# Mutating a nanobody against a Photobacterium DUF4303 domain-containing protein

Target sequence: MNKLLFEKKLYDTFFIYINDITTEFNTVCGFALTIDSDFSIISPAFDLEENYIDNYNNDPSDYIYYRWSPGEWSYELYKSSIFNEVNFLLSELNKNYDDSSIFKNDIIDCISNVYNKLRINNVVSKNTILSFTITDTDEYEYEYELKVIYSGNRKKDYEQFYKWVLEL

Starting nanobody, numbered sequentially along the chain: QVQLQESGGGLVQAGGSLRLSCAASGSISSMRRMGWYRQAPGKLRELVAAINILSQTKYADSVKGRFTISRDNAKNTVYLQMNSLKAEDTAVYYCNAVPLYSPRTGGYWGQGTQVTVSS

Predicted complex (target, then binder):
Amino acid sequence: MNKLLFEKKLYDTFFIYINDITTEFNTVCGFALTIDSDFSIISPAFDLEENYIDNYNNDPSDYIYYRWSPGEWSYELYKSSIFNEVNFLLSELNKNYDDSSIFKNDIIDCISNVYNKLRINNVVSKNTILSFTITDTDEYEYEYELKVIYSGNRKKDYEQFYKWVLEL
Amino acid sequence: QVQLQESGGGLVQAGGSLRLSCAASGSISSMRRMGWYRQAPGKLRELVAAINILSQTKYADSVKGRFTISRDNAKNTVYLQMNSLKAEDTAVYYCNAVPLYSPRTGGYWGQGTQVTVSS
């Protein structure tokens, strides 16, 4: 079991997921993967434009938070069973690692590569953002989120996220 | 839920110093922004100093060069070192913390600590 097999399965799975969701829903403005802090389960999320507009209207001063935070999005875990094989491969890949930091770095590199490939292959429209969240994040895991978001989004969009995260 | 408790306020002569502390009931390493605000009687609450997750800082113009915000993640505490205090620094000082996955309006506030600067 190697990380390239995991990366390919993740890309193929998320590609299928995105196409399925955009066939079912008309106004998807964001997709995300989420992962727990132990890196044991990857789950999908997506947001509809109407939900983002409602959040914006209720709290316009924090619009960047609502745009990038899957916890505020329309759907979390919807049709997540398509990721069952991805999560099996994730658990099998973990068995090859003695150091959890090296495992997490490798998984973040895989997710970053998937996000970049989805963007450059135009799998999502240019106005649809690709967010990423680690549950129970600390400062180290936060840099992981920045790396993934950098890889999957246009410069103006990931700079918006950076501005919000680092806002003084 | 994180609870914030300010301490270190009191009465001080103009030109003196105080160090305020804000002790959190949980980890502050996941706070994207922590800050100190102050409110004098009849005035709006105003930002004094803020520190983000990368320890970059911002200060109100009225306190630049006199006040320093810092944090100690191991102690779950944020500090405001206040030097060269002036009568106009007299206010209730509040600690604020905004978690990484929260809007600014979803942050936590302390109950405040009084700072009184006498001439």

Nothing here comes from the lab: every structure and every outcome is a computed prediction.

## N52L, L54H and P103W

Would the nanobody mutations N52L, L54H and P103W tighten or loosen its grip on the target?

Prediction: Loosen it greatly, with no reliable pose left. In CDR2, N52 hydrogen-bonds to the backbone of target L166, and L54 rests against that same residue. In CDR3, P103 sits against target D62 and Y65. Leucine cannot make the side-chain hydrogen bond and tryptophan may be too bulky, but these possible costs cannot be separated.

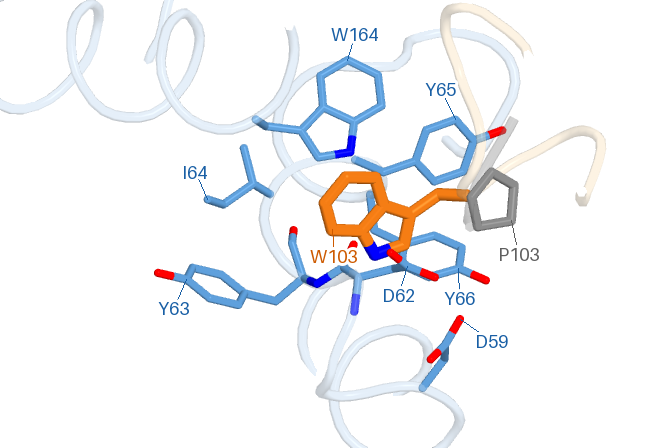
P103W overlaid on the earlier pose near target D62 and Y65, with the old side chain gray, the new one orange and target residues blue. Each close-up shows one of several predicted models, with close polar atoms joined by dashes; only those that persist from model to model count as bonds in the text.

## N52R, Y101A and S102R

Does combining N52R, Y101A and S102R compromise binding relative to the best design so far?

Prediction: Yes, severely, and the nanobody cannot be placed with confidence. Y101 in CDR3 lies against target T133 and hydrogen-bonds to target E145, which alanine is too short to do. The arginines may also crowd position 52 and position 102, where serine only grazes target Y65 and W164.

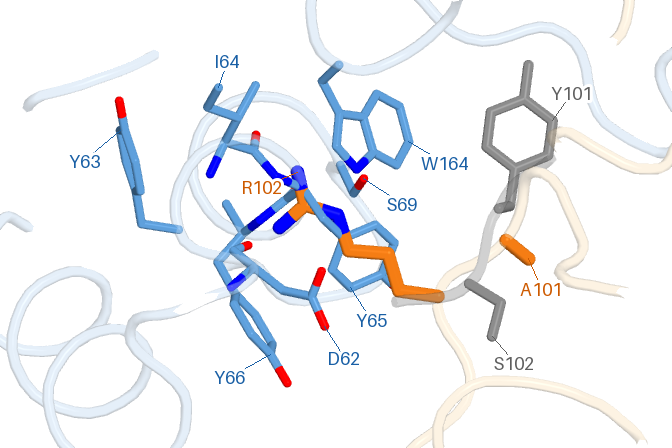
S102R and Y101A overlaid on the earlier pose near target Y65, S69 and W164.

## I51V, S102V and P103L

Do I51V, S102V and P103L confer improved recognition of the target?

Prediction: No, recognition worsens sharply, and the pose is uncertain. I51 in CDR2 only brushes target L168, and S102 makes little contact. Losing the rigid P103 ring beside target Y65 is a plausible cause, although branched valine could also disturb the loop.

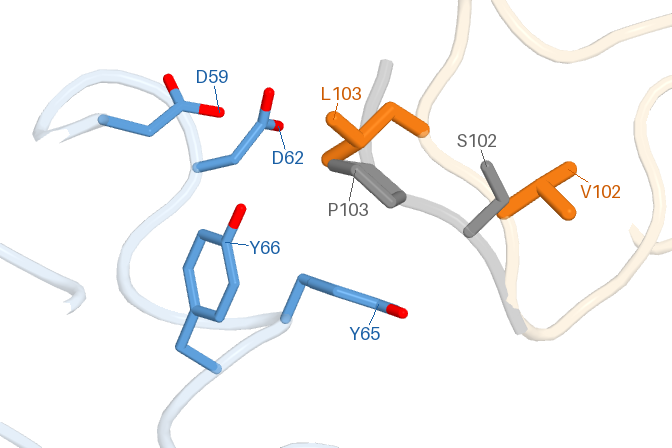
P103L and S102V near target D62, Y65 and Y66.

## R32F and K58D

How should the R32F, K58D variant rank against the best design so far?

Prediction: Far below it, without a dependable pose. R32 in CDR1 leans on target W164 and hydrogen-bonds to its backbone, while K58 in CDR2 lies along target L168. Phenylalanine cannot supply that bond, and trading two positive charges for a negative one probably suits this acidic surface poorly.

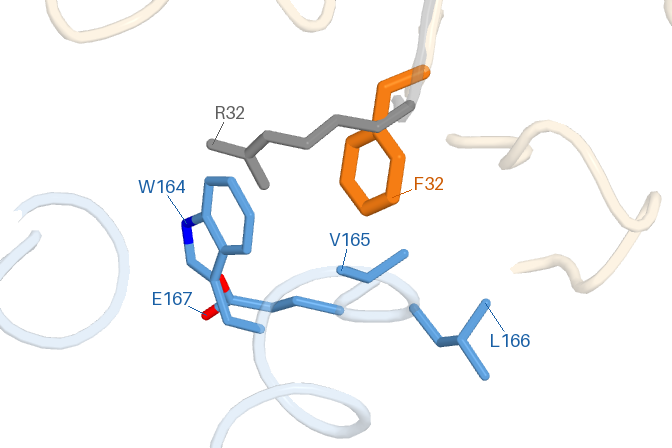
R32F overlaid on the earlier pose near target W164 and E167.

## R33I, N52V and S102K

Would R33I, N52V and S102K tighten or loosen the grip?

Prediction: Loosen it a great deal, and no convincing complex forms. R33 in CDR1 and N52 both contact target L168. Greasy replacements might seem apt beside a leucine, but valine gives up the hydrogen bond to target L166. The long lysine at 102 is another possible cost.

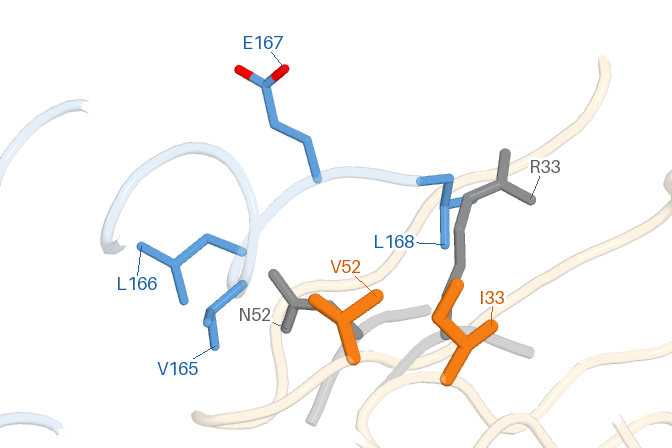
N52V and R33I near target L166, E167 and L168.

## N52L, L100N and R104Y

Does combining N52L, L100N and R104Y compromise binding?

Prediction: Yes, heavily, leaving the pose unresolved. In CDR3, L100 only skims target Y142 and W164, but R104 forms a salt bridge with target E167. Neutral tyrosine cannot replace that charge pair, and the N52 hydrogen bond is sacrificed too.

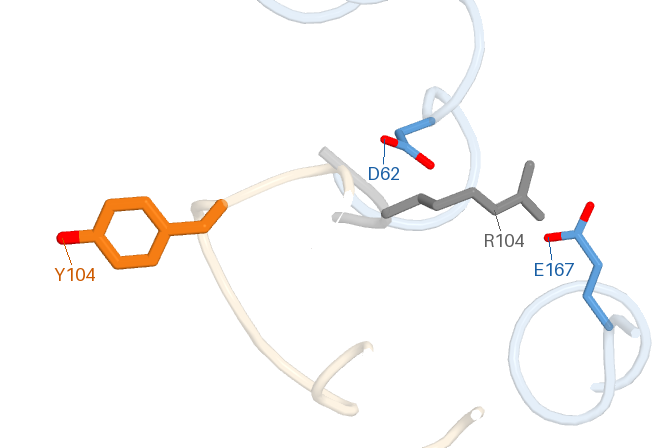
R104Y overlaid on the earlier pose near target D62 and E167.

## S102N and P103A

Do S102N and P103A improve recognition of the target?

Prediction: No, recognition is much worse, with no trustworthy placement. Alanine offers target D62 and Y65 less surface than proline and frees the loop's backbone. Even modest changes here seem costly, though either mutation could be responsible.

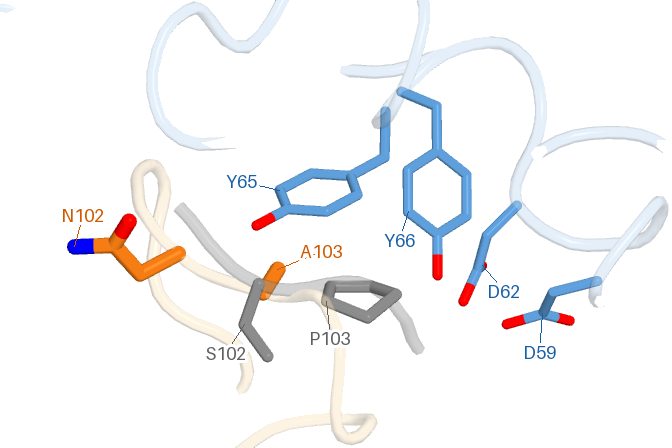
P103A and S102N near target D62, Y65 and Y66.

## T57M and Y101R

Where should the T57M, Y101R variant rank against the best design so far?

Prediction: Above it, so both mutations are carried forward. R101 keeps the contact with target T133 and turns tyrosine's hydrogen bond with target E145 into a salt bridge. In CDR2, M57 grazes target L168 just as threonine did. The new charge pair is the likelier explanation, but it is not tested alone.

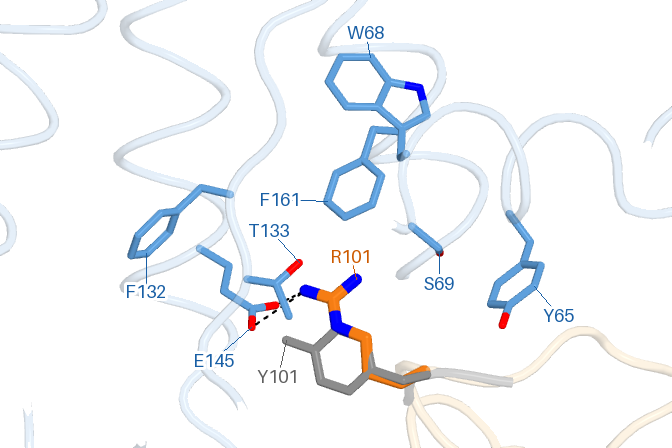
Y101R near target Y65, T133 and E145.

## S30L and N52L

Would S30L and N52L tighten or loosen the grip?

Prediction: Loosen it, and the pose shifts. Where S30 in CDR1 had no steady contact, leucine meets target D138, E139 and Y140. L52 lies against target E167 and L168 but loses the hydrogen bond to L166.

The nanobody's R32 gives up its bonds to target W164 and E167 for contacts with D62 and Y65, and its I53 leaves target Y142. R101 gains a backbone hydrogen bond to target Y65, yet the new contacts apparently fail to repay the losses.

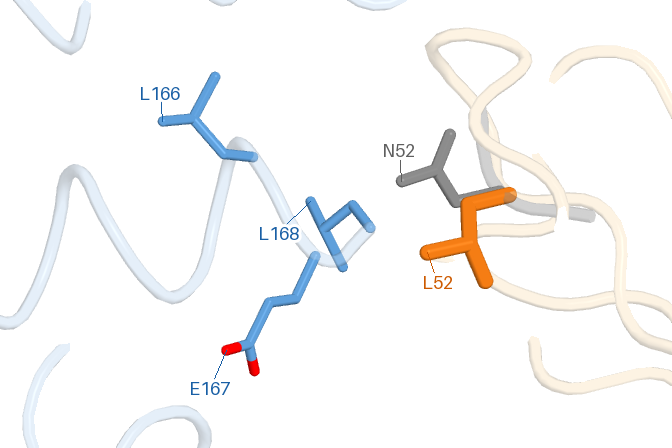
N52L near target L166, E167 and L168, with the old binder overlaid on the new pose.

## M57T, L100P and G107D

Does combining M57T, L100P and G107D compromise binding?

Prediction: No, it is an improvement and becomes the best design so far. Position 57 returns to threonine, still at the fringe of target L168. P100 loses the contact that leucine had by now made with target V165, and CDR3 position 107 has no steady contact before or after.

Elsewhere, K58 gains a hydrogen bond to the backbone of target L168 and R33 meets target E167, while R104 loses bonds to target S61 and D62. These contacts do not clearly explain the gain, though proline may help shape CDR3.

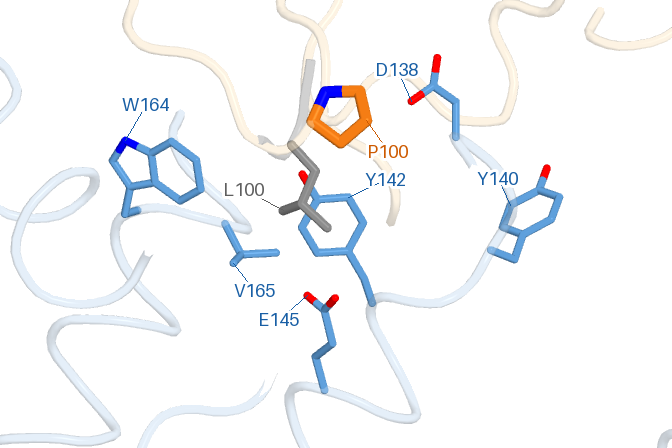
L100P near target Y142, W164 and V165.

## N52G, L54I and T105I

Do N52G, L54I and T105I confer better recognition?

Prediction: No, recognition drops steeply, and the pose is in doubt. Glycine removes the side chain that bonds to target L166 and touches L168, which is the most obvious loss. L54I reshapes another contact with target L166, while T105 in CDR3 only brushed target D62.

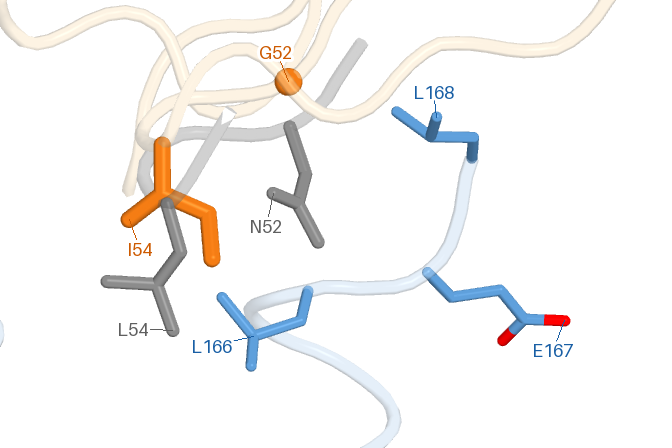
N52G and L54I near target L166, E167 and L168.

## R32M, T57Y and P103D

How should the R32M, T57Y, P103D variant rank against the best design so far?

Prediction: Far below it, with no settled pose. Methionine is long like arginine but can replace neither its hydrogen bond to target W164 nor its salt bridge with target E167. D103 would put a negative charge beside target D62, and Y57 adds bulk at the interface's edge.

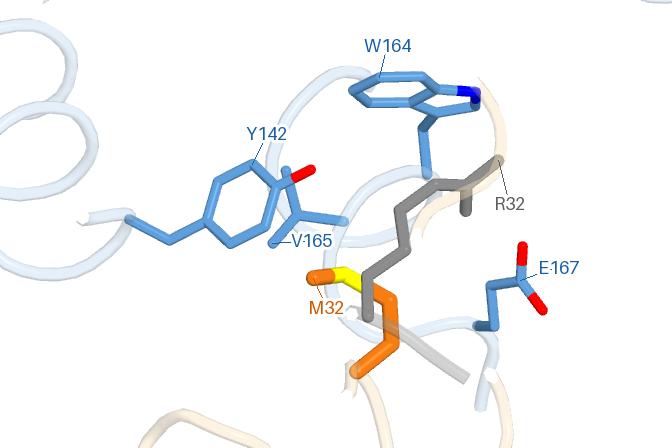
R32M near target W164, V165 and E167.

## S29N, K58T and R101L

Would S29N, K58T and R101L tighten or loosen the grip?

Prediction: Loosen it drastically, and no credible pose emerges. Leucine cannot pair with target E145 as R101 does, and threonine is probably too short to reach the backbone of target L168 like K58. S29 in CDR1 had only a glancing contact with target Y140.

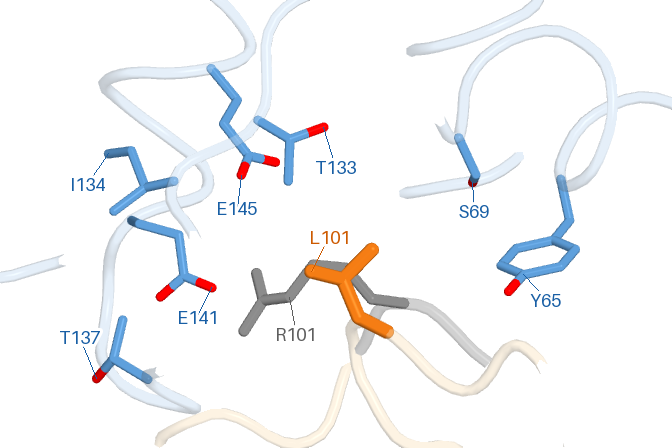
R101L overlaid on the earlier pose near target T133, I134 and E145.

## P100Y, R101S and P103L

Does combining P100Y, R101S and P103L compromise binding?

Prediction: Yes, badly. Unlike proline, Y100 nestles among target Y142, F161, W164 and V165. However, S101 loses target T133 and the E145 salt bridge, merely grazing Y65, and L103 keeps target D62 but loses Y65. Nearby contacts rearrange, and K58 loses its hydrogen bond to target L168. Added aromatic contact seems unable to offset these losses.

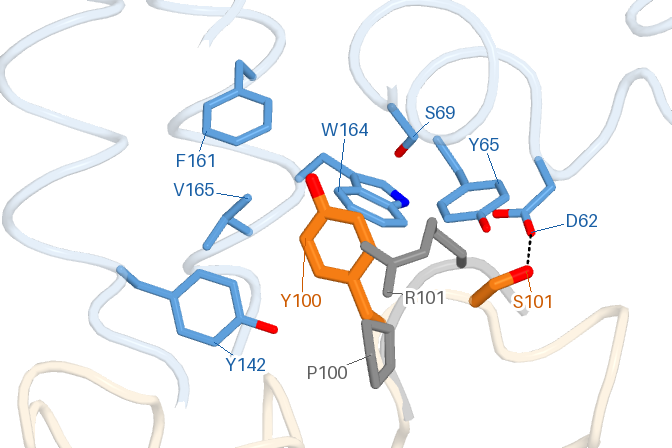
R101S and P100Y near target Y65, Y142 and W164, with the old binder overlaid on the new pose.

## A50F, I53M and K58E

Do A50F, I53M and K58E improve recognition?

Prediction: No, recognition is far poorer, and the placement is unreliable. All three lie in CDR2. Phenylalanine may crowd target L168, which A50 just reaches, and flexible methionine may fit target Y140 and Y142 less well than I53. Glutamate reverses the charge of K58 and cannot donate its hydrogen bond.

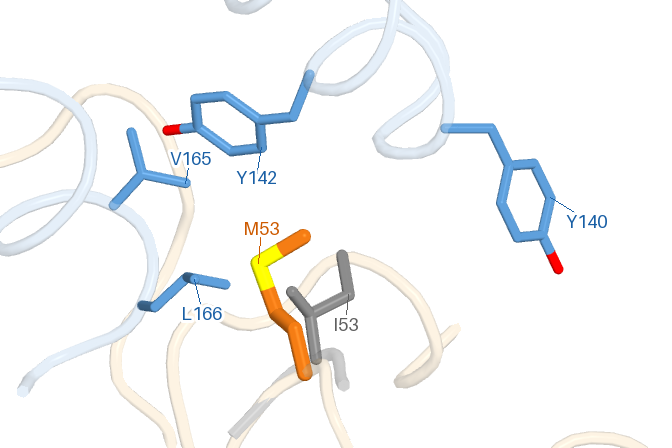
I53M near target Y140, Y142 and L166.

## S29T, L54V and P99S

Where should the S29T, L54V, P99S variant rank against the best design so far?

Prediction: Far above it, and all three mutations are kept. T29 forms a backbone-to-backbone hydrogen bond with target Y140, which serine only brushed, so its side chain probably acts by positioning the loop. The smaller V54 keeps target L166 and adds Y142. Position 99 in CDR3 has no steady contact either way.

Meanwhile, P103 trades target D62 for Y66, and R33 leaves target E167. A closer fit around the target's Y140 and Y142 may explain the gain, but no single mutation can claim it.

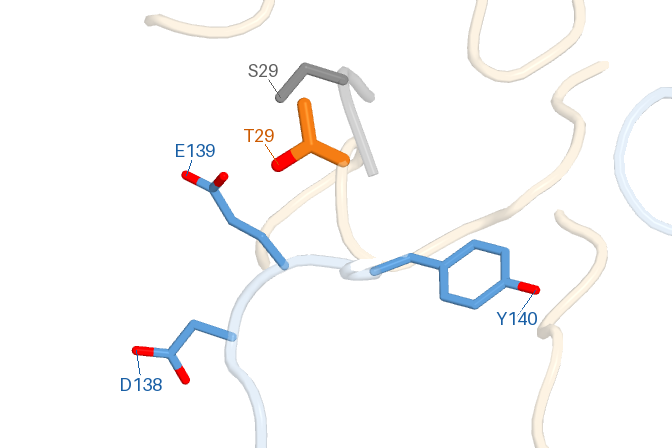
S29T near target D138, E139 and Y140.

## The final design

The best design overall carries S29T, L54V, P99S, L100P, Y101R and G107D. It is predicted to bind far better than the starting nanobody, with a confidently modelled interface.

Final sequence: QVQLQESGGGLVQAGGSLRLSCAASGSITSMRRMGWYRQAPGKLRELVAAINIVSQTKYADSVKGRFTISRDNAKNTVYLQMNSLKAEDTAVYYCNAVSPRSPRTGDYWGQGTQVTVSS

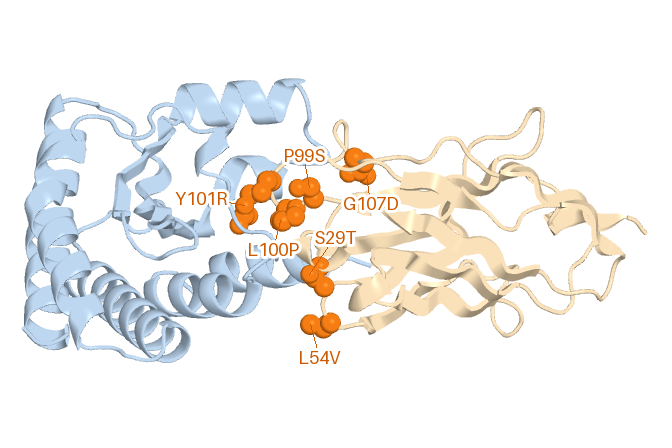
The final complex, with the target pale blue, the binder pale orange and the side chains that differ from the start as orange spheres.

## What does this target want from a binder?

The predictions favor long, positive side chains facing the target's acidic residues. The nanobody's R101 pairs with target E145, and its R32 and R104 with target E167. They also favor hydrogen-bond donors along the end of the target chain, where the nanobody's R32, N52 and K58 bond to the backbones of W164, L166 and L168, respectively.

Around these polar contacts, compact side chains appear to suit the target's tyrosines. The nanobody's T29 and P100 lie at target Y140, I53 and V54 at target Y142, and P103 at target Y65 and Y66.

The predictions argue against replacing N52 or P103, removing positive charge at 32, 58 or 104, placing alanine, serine or leucine at 101, or enlarging S102. Every mutation came with others, so these are patterns across variants. Added hydrophobic contact is not expected to help if it costs the hydrogen bonds and salt bridges already in place.